A binder at this site has to cover a largely hydrophobic patch while accommodating the charged and polar side chains around it. The target is a UPF0033 domain-containing protein from Candidatus Portnoybacteria, possibly a single domain of it, and the site is mostly helical, with adjoining loops. The binder is an antibody Fv, numbered sequentially along each chain. All structures and binding effects described here are computed, not measured in a laboratory.

Target sequence: MDPEIIKLNLEGEICPYTLITAIKKSEEIEKDLRAGKKILEILVDHPPVVDNFPTEFQSRGYQVEVKKLGPAKWQVIIKK

Starting design: VH: QVQLQESGPGLVKPSQTLSLSCTVSGGSVPSKLYLWSWIRQYPGKGLEWIGYILGNYFKVYNPSLKSRITISQHTSENQFSLKLNSVTVADTAVYYCARIVWSLSRDDPDEIWGQGTMVTVSS VL: QSVLTQPPSASGSPGQSVTISCTGTSSFDISYASVSWYQHHPGKAPKLIISEMGPGESGVPDRFSGSKSGNTASLTVSGLQAEDEAEYYCSSGGYDGSYVFGGGTKLTVL

Predicted structure:
């Protein structure tokens, strides 16, 4: 069974708003994230997110992948 | 009824490290959605932001102080801390800790400040 | 020398209105940033009175209002009262999540 993908678009936003919003969303769906029923995909264009999101979410026990989609554009994937 | 209280030495000698703690009381475990912050005010001058910690590891420091400061969260003790290395008389100030809320809704709680603690750097 | 410029002082008579400005620089532009205002009476902790992203501290009178136009934020205190005599600071965040206070404005009630 494939997990449901939950998308969060944070393009145009900067820290700390980006991190606060991502954490709040991850807590809202935490049960399903930790069960592997959902994956959180976050679209960002704010470079500091590339380093600070993996550090924060890995410390919370998630796997974190960062894909570069283009100049100043990334997708952060947070999953079980 | 959440309260913040600074604690630490009132007098520190030049070249030493200033260490301050902020204790959170009022029955709540600190939330990881707050900016656990340090601010200071020089005698006769304005407020200067020092830095904050958000979540487990996200830390942002004032660039002018970045090489000398460390802010840490001690959640098991309901505290967060400031260390400022290599102090000089220019670091003499009232130091405040604060729980800053980057509010996303009107249900978010109020910003809370400690009363401040005076730190004098002198021989 | 803060990157947020405030007038060093302002004054008004009871019942009047006073506006305090807060202007960024070309390299620290506050047009799209959240700007907050703090009131600081000597010997007390600063009090958040206006927040662009949410409510200020509970119990702040409606006669305090904030606005922003381009790279300049403004705090307006209407119906000026003696207890409004205090230092006022704007604050804003930088691109990297940093925080800065303006230089402060000493408001005198005449």
């Amino acid at each position: 069974m494939d997990p449901e993908i939950i998308k969060l678009n944070l393009e145009g936003e900067i820290c700390p708003y980006t991190l606060i919003t991502a954490i709040k969303k991850s807590e809202e769906i935490e049960k399903d994230l930790r069960a592997g029923k959902k994956i959180l995909e976050i679209l960002v264009d704010h470079p500091p997110v590339v380093d600070n999101f993996p550090t924060e979410f890995q410390s919370r026990g998630y796997q974190v992948e960062v894909k570069k989609l283009g100049p100043a554009k990334w997708q952060v994937i947070i999953k079980k | 009824q959440v309260q913040l209280q600074e604690s630490g030495p009132g007098l520190v000698k030049p070249s030493q490290t200033l260490s301050l703690s902020c204790t959170v009381s009022g029955g709540s475990v600190p939330s990881k959605l707050y900016l656990w912050s340090w601010i200071r005010q020089y005698p006769g001058k304005g407020l200067e932001w020092i830095g904050y910690i958000l979540g487990n590891y996200f830390k942002v420091y004032n660039p002018s102080l970045k090489s000398r400061i460390t802010i840490s969260q001690h959640t098991s003790e309901n505290q967060f801390s400031l260390k400022l290395n290599s102090v000089t008389v220019a670091d003499t100030a009232v130091y405040y800790c604060a729980r800053i809320v980057w509010s996303l809704s009107r249900d978010d709680p109020d910003e809370i400040w400690g009363q401040g603690t005076m730190v004098t750097v002198s021989s | 020398q803060s990157v947020l410029t405030q007038p060093p002082s302002a004054s008004g008579s009871p019942g009047q209105s006073v506006t305090i400005s807060c202007t960024g620089t070309s390299s620290f532009d506050i047009s799209y940033a959240s700007v907050s205002w703090y009131q600081h009476h000597p010997g007390k902790a600063p009090k958040l009175i206006i927040s662009e992203m949410g409510p200020g501290e509970s119990g702040v009178p409606d006669r305090f209002s904030g606005s922003k136009s381009g790279n300049t934020a403004s705090l307006t205190v209407s119906g000026l009262q003696a207890e409004d005599e205090a230092e006022y600071y704007c604050s804003s965040g930088g691109y990297d999540g940093s925080y800065v206070f303006g230089g402060g404005t000493k408001l005198t009630v005449l």

Initially, heavy L33, L35, L54, F58 and W102 cover the patch formed by target C15, P16, L19, I20 and I23. Heavy N56 and Y57 meet target T55, E56 and S59, and light Y95 lies against target I14 and H46. Each variant is made from the best design so far, called the template, and compared with it.

Heavy G55Y replaces a CDR-H2 glycine that only grazes target E56 and R60. It yields a binder predicted to grip the target less firmly than the template. No reliable pose emerges, so the cause is uncertain, though an aromatic ring may be too bulky here.

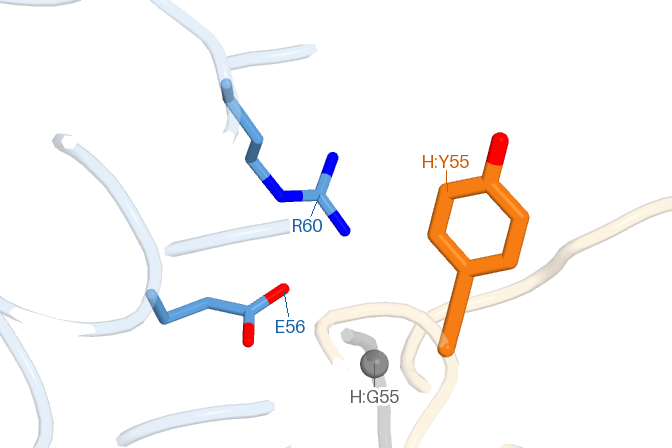
Heavy G55Y is overlaid on the template's pose near target E56 and R60, with the old side chain gray, the new one orange and target residues blue. The close-ups each come from a single predicted structure, whose polar contacts are dashed; a bond that most other predictions lack is treated as absent in the text.

Light G94P changes a CDR-L3 glycine that brushes target I14 and C15. The variant is predicted to bind less strongly than the template. Its placement is unresolved, but proline restricts the backbone and may exclude a conformation that glycine allows.

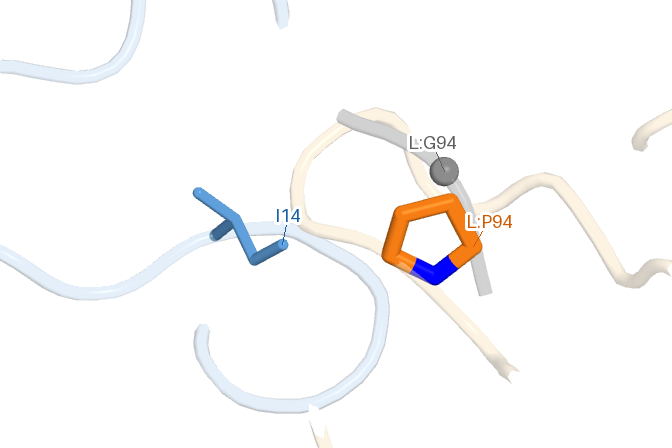
Light G94P is overlaid on the template's pose beside target I14.

Heavy L54E, W102Y and D108Q come together. L54 rests on target L19 and I20, W102 rests on target P16 and I20, and D108 is marginally in touch with target K24. Once these substitutions are introduced, the binder becomes weaker in the prediction and has no dependable pose. Burying a carboxylate against hydrocarbon is a plausible cost, although the three effects cannot be separated.

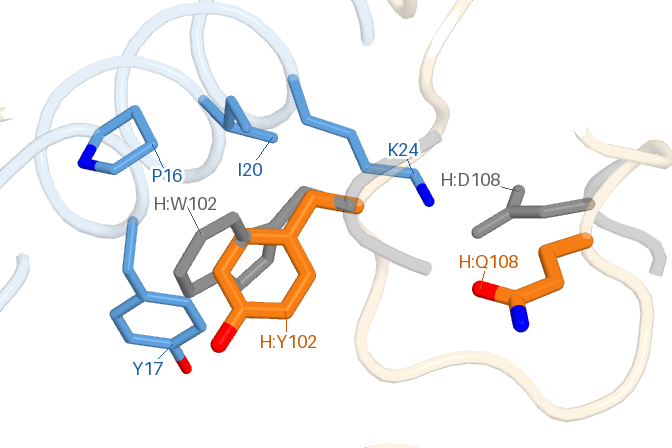
Heavy W102Y and D108Q are overlaid on the template's pose near target P16, Y17, I20 and K24.

Heavy N56R replaces an asparagine that hydrogen bonds to target S59 and, through its backbone, to target E56. The resulting binder is expected to grip less firmly than the template. The model cannot place it with confidence. Arginine may be too long for this polar spot, or unwelcome near target R60.

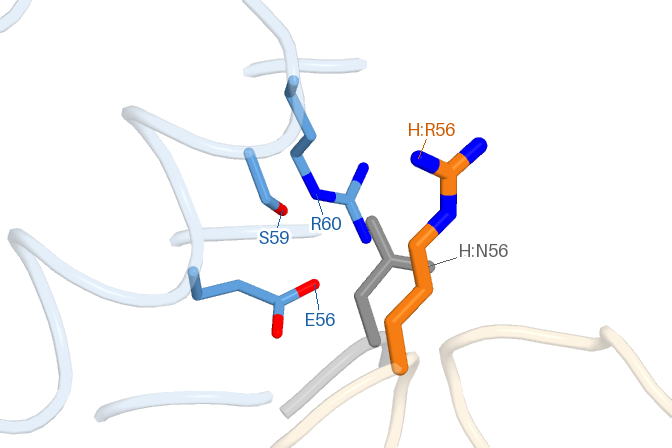
Heavy N56R is shown with target E56, S59 and R60.

Heavy K32R alters a CDR-H1 lysine at the fringe of the interface, in faint contact with target R60. The variant is predicted to bind about as strongly as the template, and is not kept. The arginine lies against target R60 but also brings like charges close, so packing and repulsion may cancel.

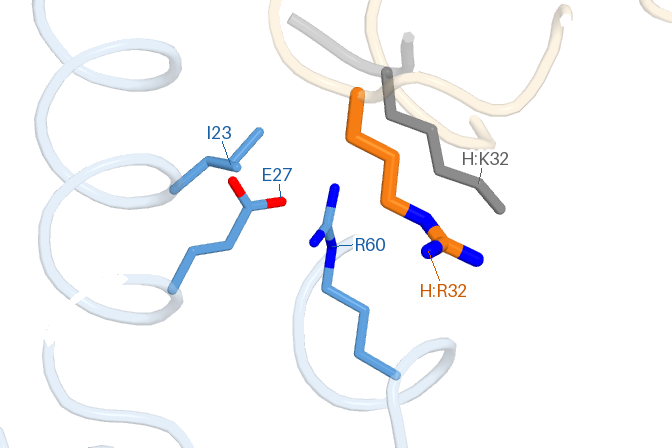
Heavy K32R is shown with target I23, E27 and R60.

Heavy L33R replaces a leucine seated on target I20 and I23. With arginine here, the binder becomes a weaker one in the calculation, and its orientation is uncertain. Although target E27 is nearby, a charged group is probably a poor exchange for leucine against these isoleucines.

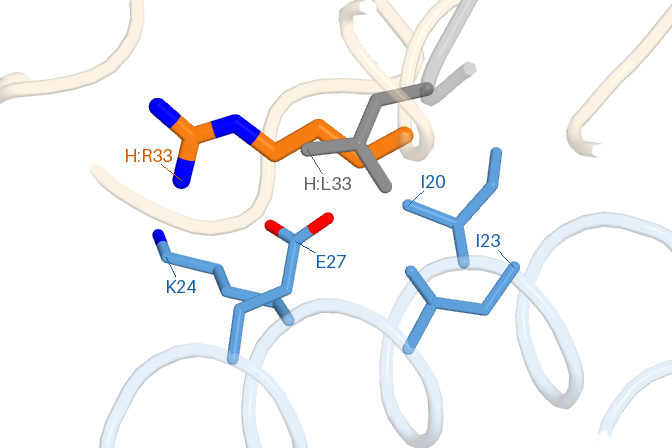
Heavy L33R is shown with target I20, I23, K24 and E27.

Heavy F58T removes a ring that lies across target C15, L19 and N52. It yields a binder with about the same predicted grip, and the template stays. Threonine retains only the contact with target L19, suggesting that the ring's wider reach adds little in this setting.

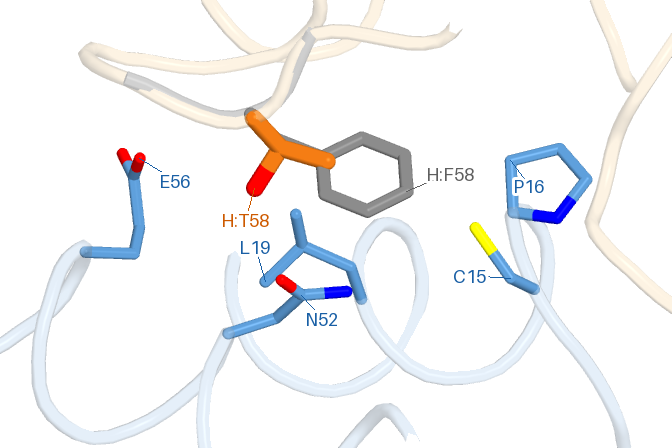
Heavy F58T is shown with target C15, P16, L19, N52 and E56.

Heavy W102M is paired with light G93L. The CDR-H3 tryptophan covers target P16 and I20, while the CDR-L3 glycine has no lasting contact. The variant is predicted to bind more strongly and becomes the template. Heavy M102 now meets target Y17 and I20, light L93 meets target P16 and Y17, and heavy D108 gains a salt bridge to target K24. Two aliphatic side chains may fit this surface better than one rigid ring, but neither substitution is tested alone.

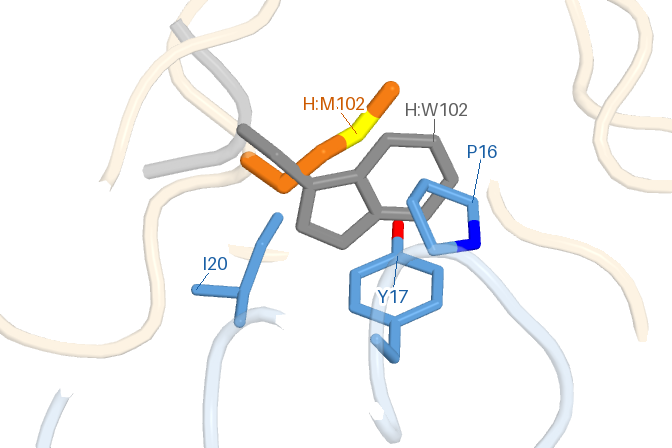
Heavy W102M is shown with target P16, Y17 and I20.

Heavy L35G and F58Y are combined with light G97Q. In the template, heavy L35 sits on target P16, heavy F58 spans target C15, P16, L19 and N52, and light G97 skims target C15 and P16. The binder becomes much weaker in the prediction, with no trustworthy pose. Removing the leucine could leave a cavity while the other substitutions crowd the same proline, but the individual costs are unknown.

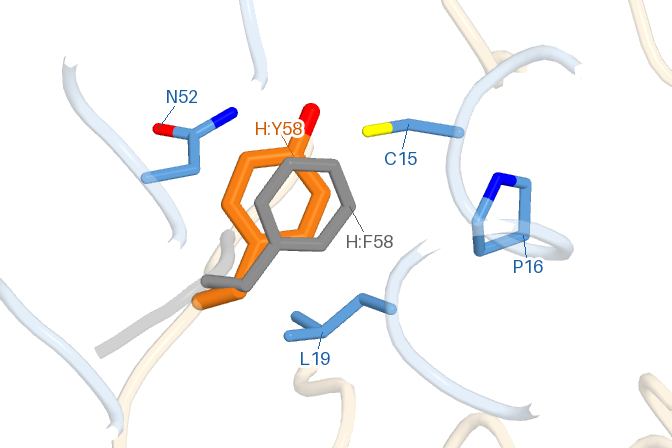
Heavy F58Y is overlaid on the template's pose near target C15, P16, L19 and N52.

Heavy L33V and L54N accompany light G97A. Heavy L33 now contacts target I23 and K24, heavy L54 covers target P16, L19 and I20, and light G97 again lies at the edge of target C15 and P16. This binder is predicted to grip far less firmly than the template, and no convincing arrangement is found. Shortening one leucine and making another polar may strip cover from the patch. Both variants with a polar residue at heavy 54 fare badly, though neither isolates it.

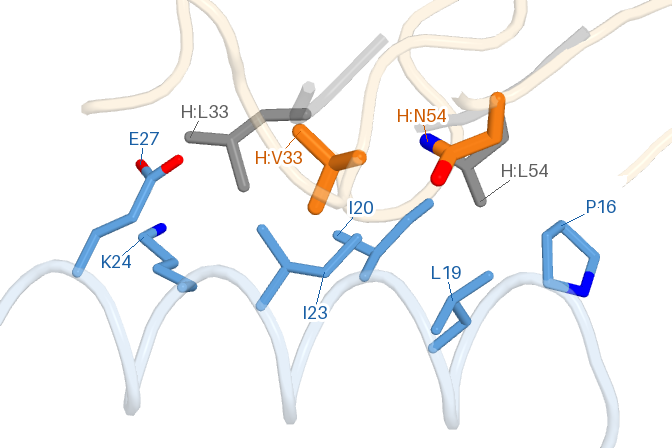
Heavy L33V and L54N are overlaid on the template's pose near target P16, L19, I20, I23, K24 and E27.

Heavy G55S returns to the glycine beside target E56 and R60. The variant is expected to bind about as strongly as the template, and is set aside. Serine hydrogen bonds to target E56, and light Y95 gains a backbone hydrogen bond to target H46, but heavy N56 loses its bonds to target E56 and S59. A small side chain apparently fits where tyrosine may not, yet only trades one set of bonds for another.

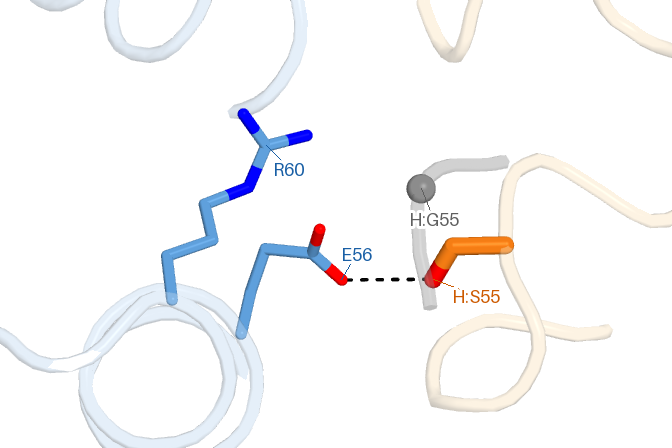
Heavy G55S is shown with target E56 and R60.

Heavy Y57T replaces a CDR-H2 tyrosine that leans on target T55 and S59 and makes a backbone hydrogen bond to target E56. The binder becomes much tighter in the prediction, and this is the new template. Threonine keeps the backbone bond, nestles against target T55 and E56, and adds a side-chain hydrogen bond to that glutamate. A short hydroxyl-bearing residue seems well matched to the carboxylate, enough to outweigh lost packing of heavy N56 on target E56 and heavy F58 on target P16.

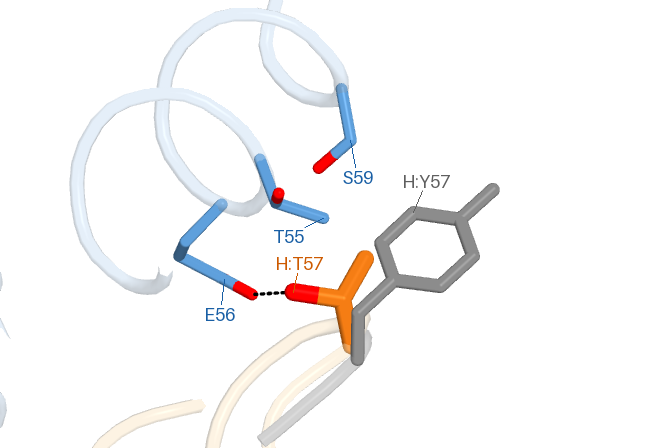
Heavy Y57T is shown with target T55, E56 and S59.

Heavy N56R and D108I are joined by light S34Y. Heavy N56 bonds to target E56 and S59, heavy D108 pairs with target K24, and light S34 in CDR-L1 just reaches target Y17. The combination yields a binder with a far weaker predicted grip than the template. Heavy R56 keeps the backbone bond to target E56 and bonds to the backbone of target S59, while light Y34 lies on target Y17 and hydrogen bonds to target E13. Heavy I108, however, makes no stable contact. The lost salt bridge and an arginine already unfavorable on its own may outweigh the additions.

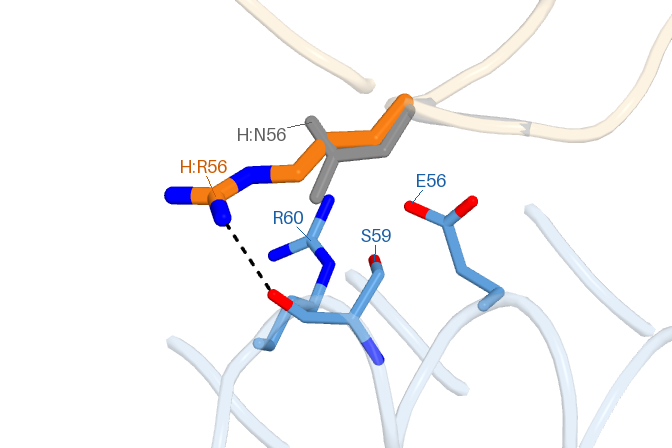
Heavy N56R is shown with target E56, S59 and R60.

Heavy L104I changes a CDR-H3 leucine resting on target Y17. The variant is computed to bind about as strongly as the template, which is retained. Isoleucine only brushes target T21 and K24, so the leucine's contact appears dispensable.

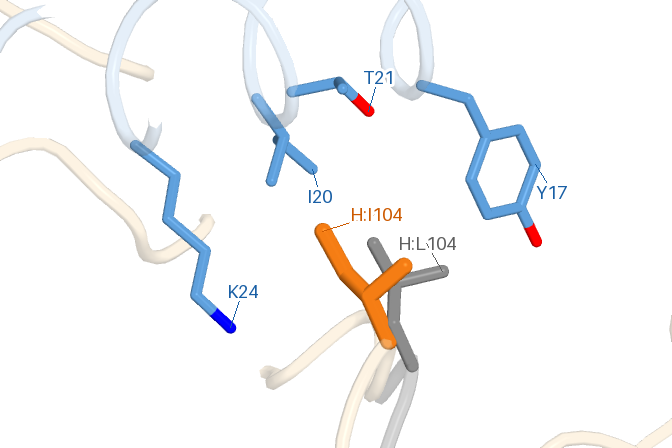
Heavy L104I is shown with target Y17, I20, T21 and K24.

Heavy T57I comes with light Y95S. The threonine touches target T55 and bonds twice to target E56, while the tyrosine covers target I14 and H46 and hydrogen bonds to the histidine. Once both are replaced, the binder becomes much weaker in the model. Heavy I57 keeps the contact with target T55 and the backbone bond, but has no hydroxyl for target E56. Light S95 makes only a backbone bond to target H46. Either loss could account for the decline.

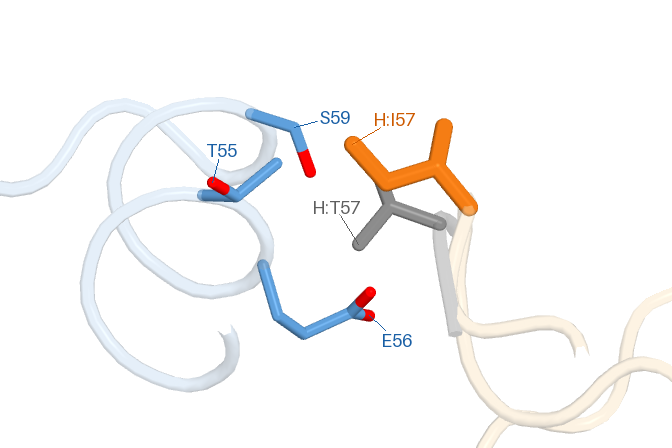
Heavy T57I is shown with target T55, E56 and S59.

Heavy N56G and light L93Q replace the asparagine bonded to target E56 and S59 and the leucine lying on target P16 and Y17. They yield a binder expected to grip far less firmly than the template. The glycine makes no persistent contact, and the glutamine merely skims target C15, P16 and Y17. Heavy L54 also leaves target P16, heavy T57 loses its backbone bond to target E56, and light Y95 loses its hydrogen bond to target H46. These scattered losses suggest that the whole interface loosens.

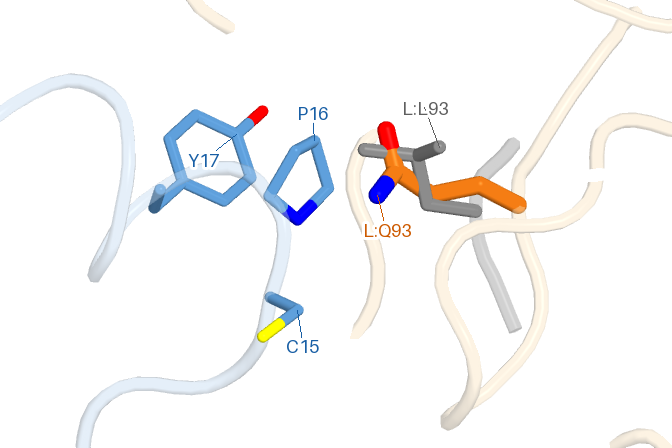
Light L93Q is shown with target C15, P16 and Y17.

Heavy S103D and L104I are combined with light G97S. Heavy S103 has no regular partner, heavy L104 rests on target Y17, and light G97 grazes target C15 and P16. The variant is predicted to bind more strongly and becomes the template. Heavy D103 lies against target I20 and forms a salt bridge with target K24, replacing the one from heavy D108. Light S97 touches target C15 and hydrogen bonds to its backbone. Heavy Y52 and F58 gain contact with target P16, while heavy M102, heavy I104 and light L93 no longer engage target Y17. Since L104I alone changes little, the aspartate, the serine or both probably supply the gain.

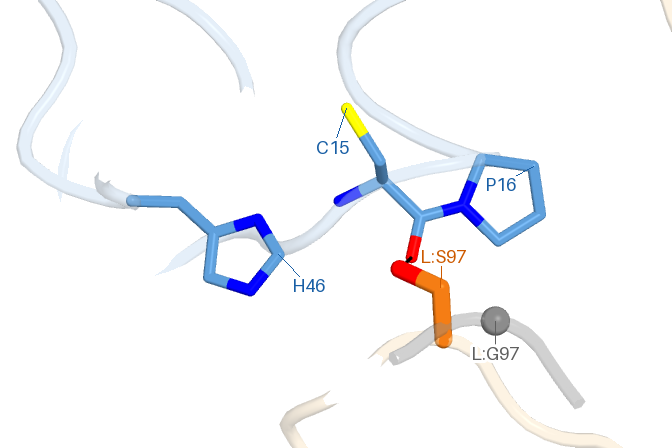
Light G97S is shown with target C15, P16 and H46.

This variant is the best design overall, carrying heavy Y57T, W102M, S103D and L104I with light G93L and G97S. Its modelled interface is confident, and it is predicted to bind far more strongly than the starting design.

Final design: VH: QVQLQESGPGLVKPSQTLSLSCTVSGGSVPSKLYLWSWIRQYPGKGLEWIGYILGNTFKVYNPSLKSRITISQHTSENQFSLKLNSVTVADTAVYYCARIVMDISRDDPDEIWGQGTMVTVSS VL: QSVLTQPPSASGSPGQSVTISCTGTSSFDISYASVSWYQHHPGKAPKLIISEMGPGESGVPDRFSGSKSGNTASLTVSGLQAEDEAEYYCSSLGYDSSYVFGGGTKLTVL

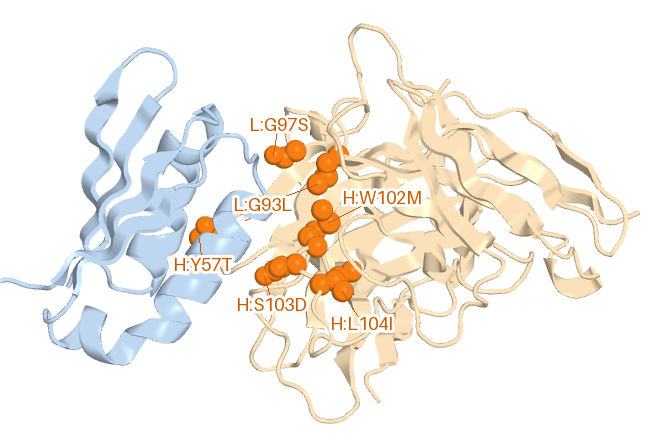
The final complex shows the target in pale blue, the binder in pale orange and side chains that differ from the start as orange spheres.

For this target, the predictions favor hydrophobic cover over target P16, L19, I20 and I23, supplied by leucines at heavy 33, 35 and 54 and light 93, with methionine at heavy 102. Around that patch they favor short polar side chains with definite partners. The clearest case is threonine at heavy 57 for target E56, alongside asparagine at heavy 56 for target S59. Evidence from combined substitutions also supports an aspartate within reach of target K24, serine at light 97 for the backbone of target C15, and tyrosine at light 95 against target I14 and H46.

Heavy 32, 58 and 104 tolerate the replacements tested singly, with no predicted gain. The predictions argue against arginine at heavy 33 or 56, a bulky ring at heavy 55 and proline at light 94. Less directly, they discourage shrinking the leucines over the patch or making them polar.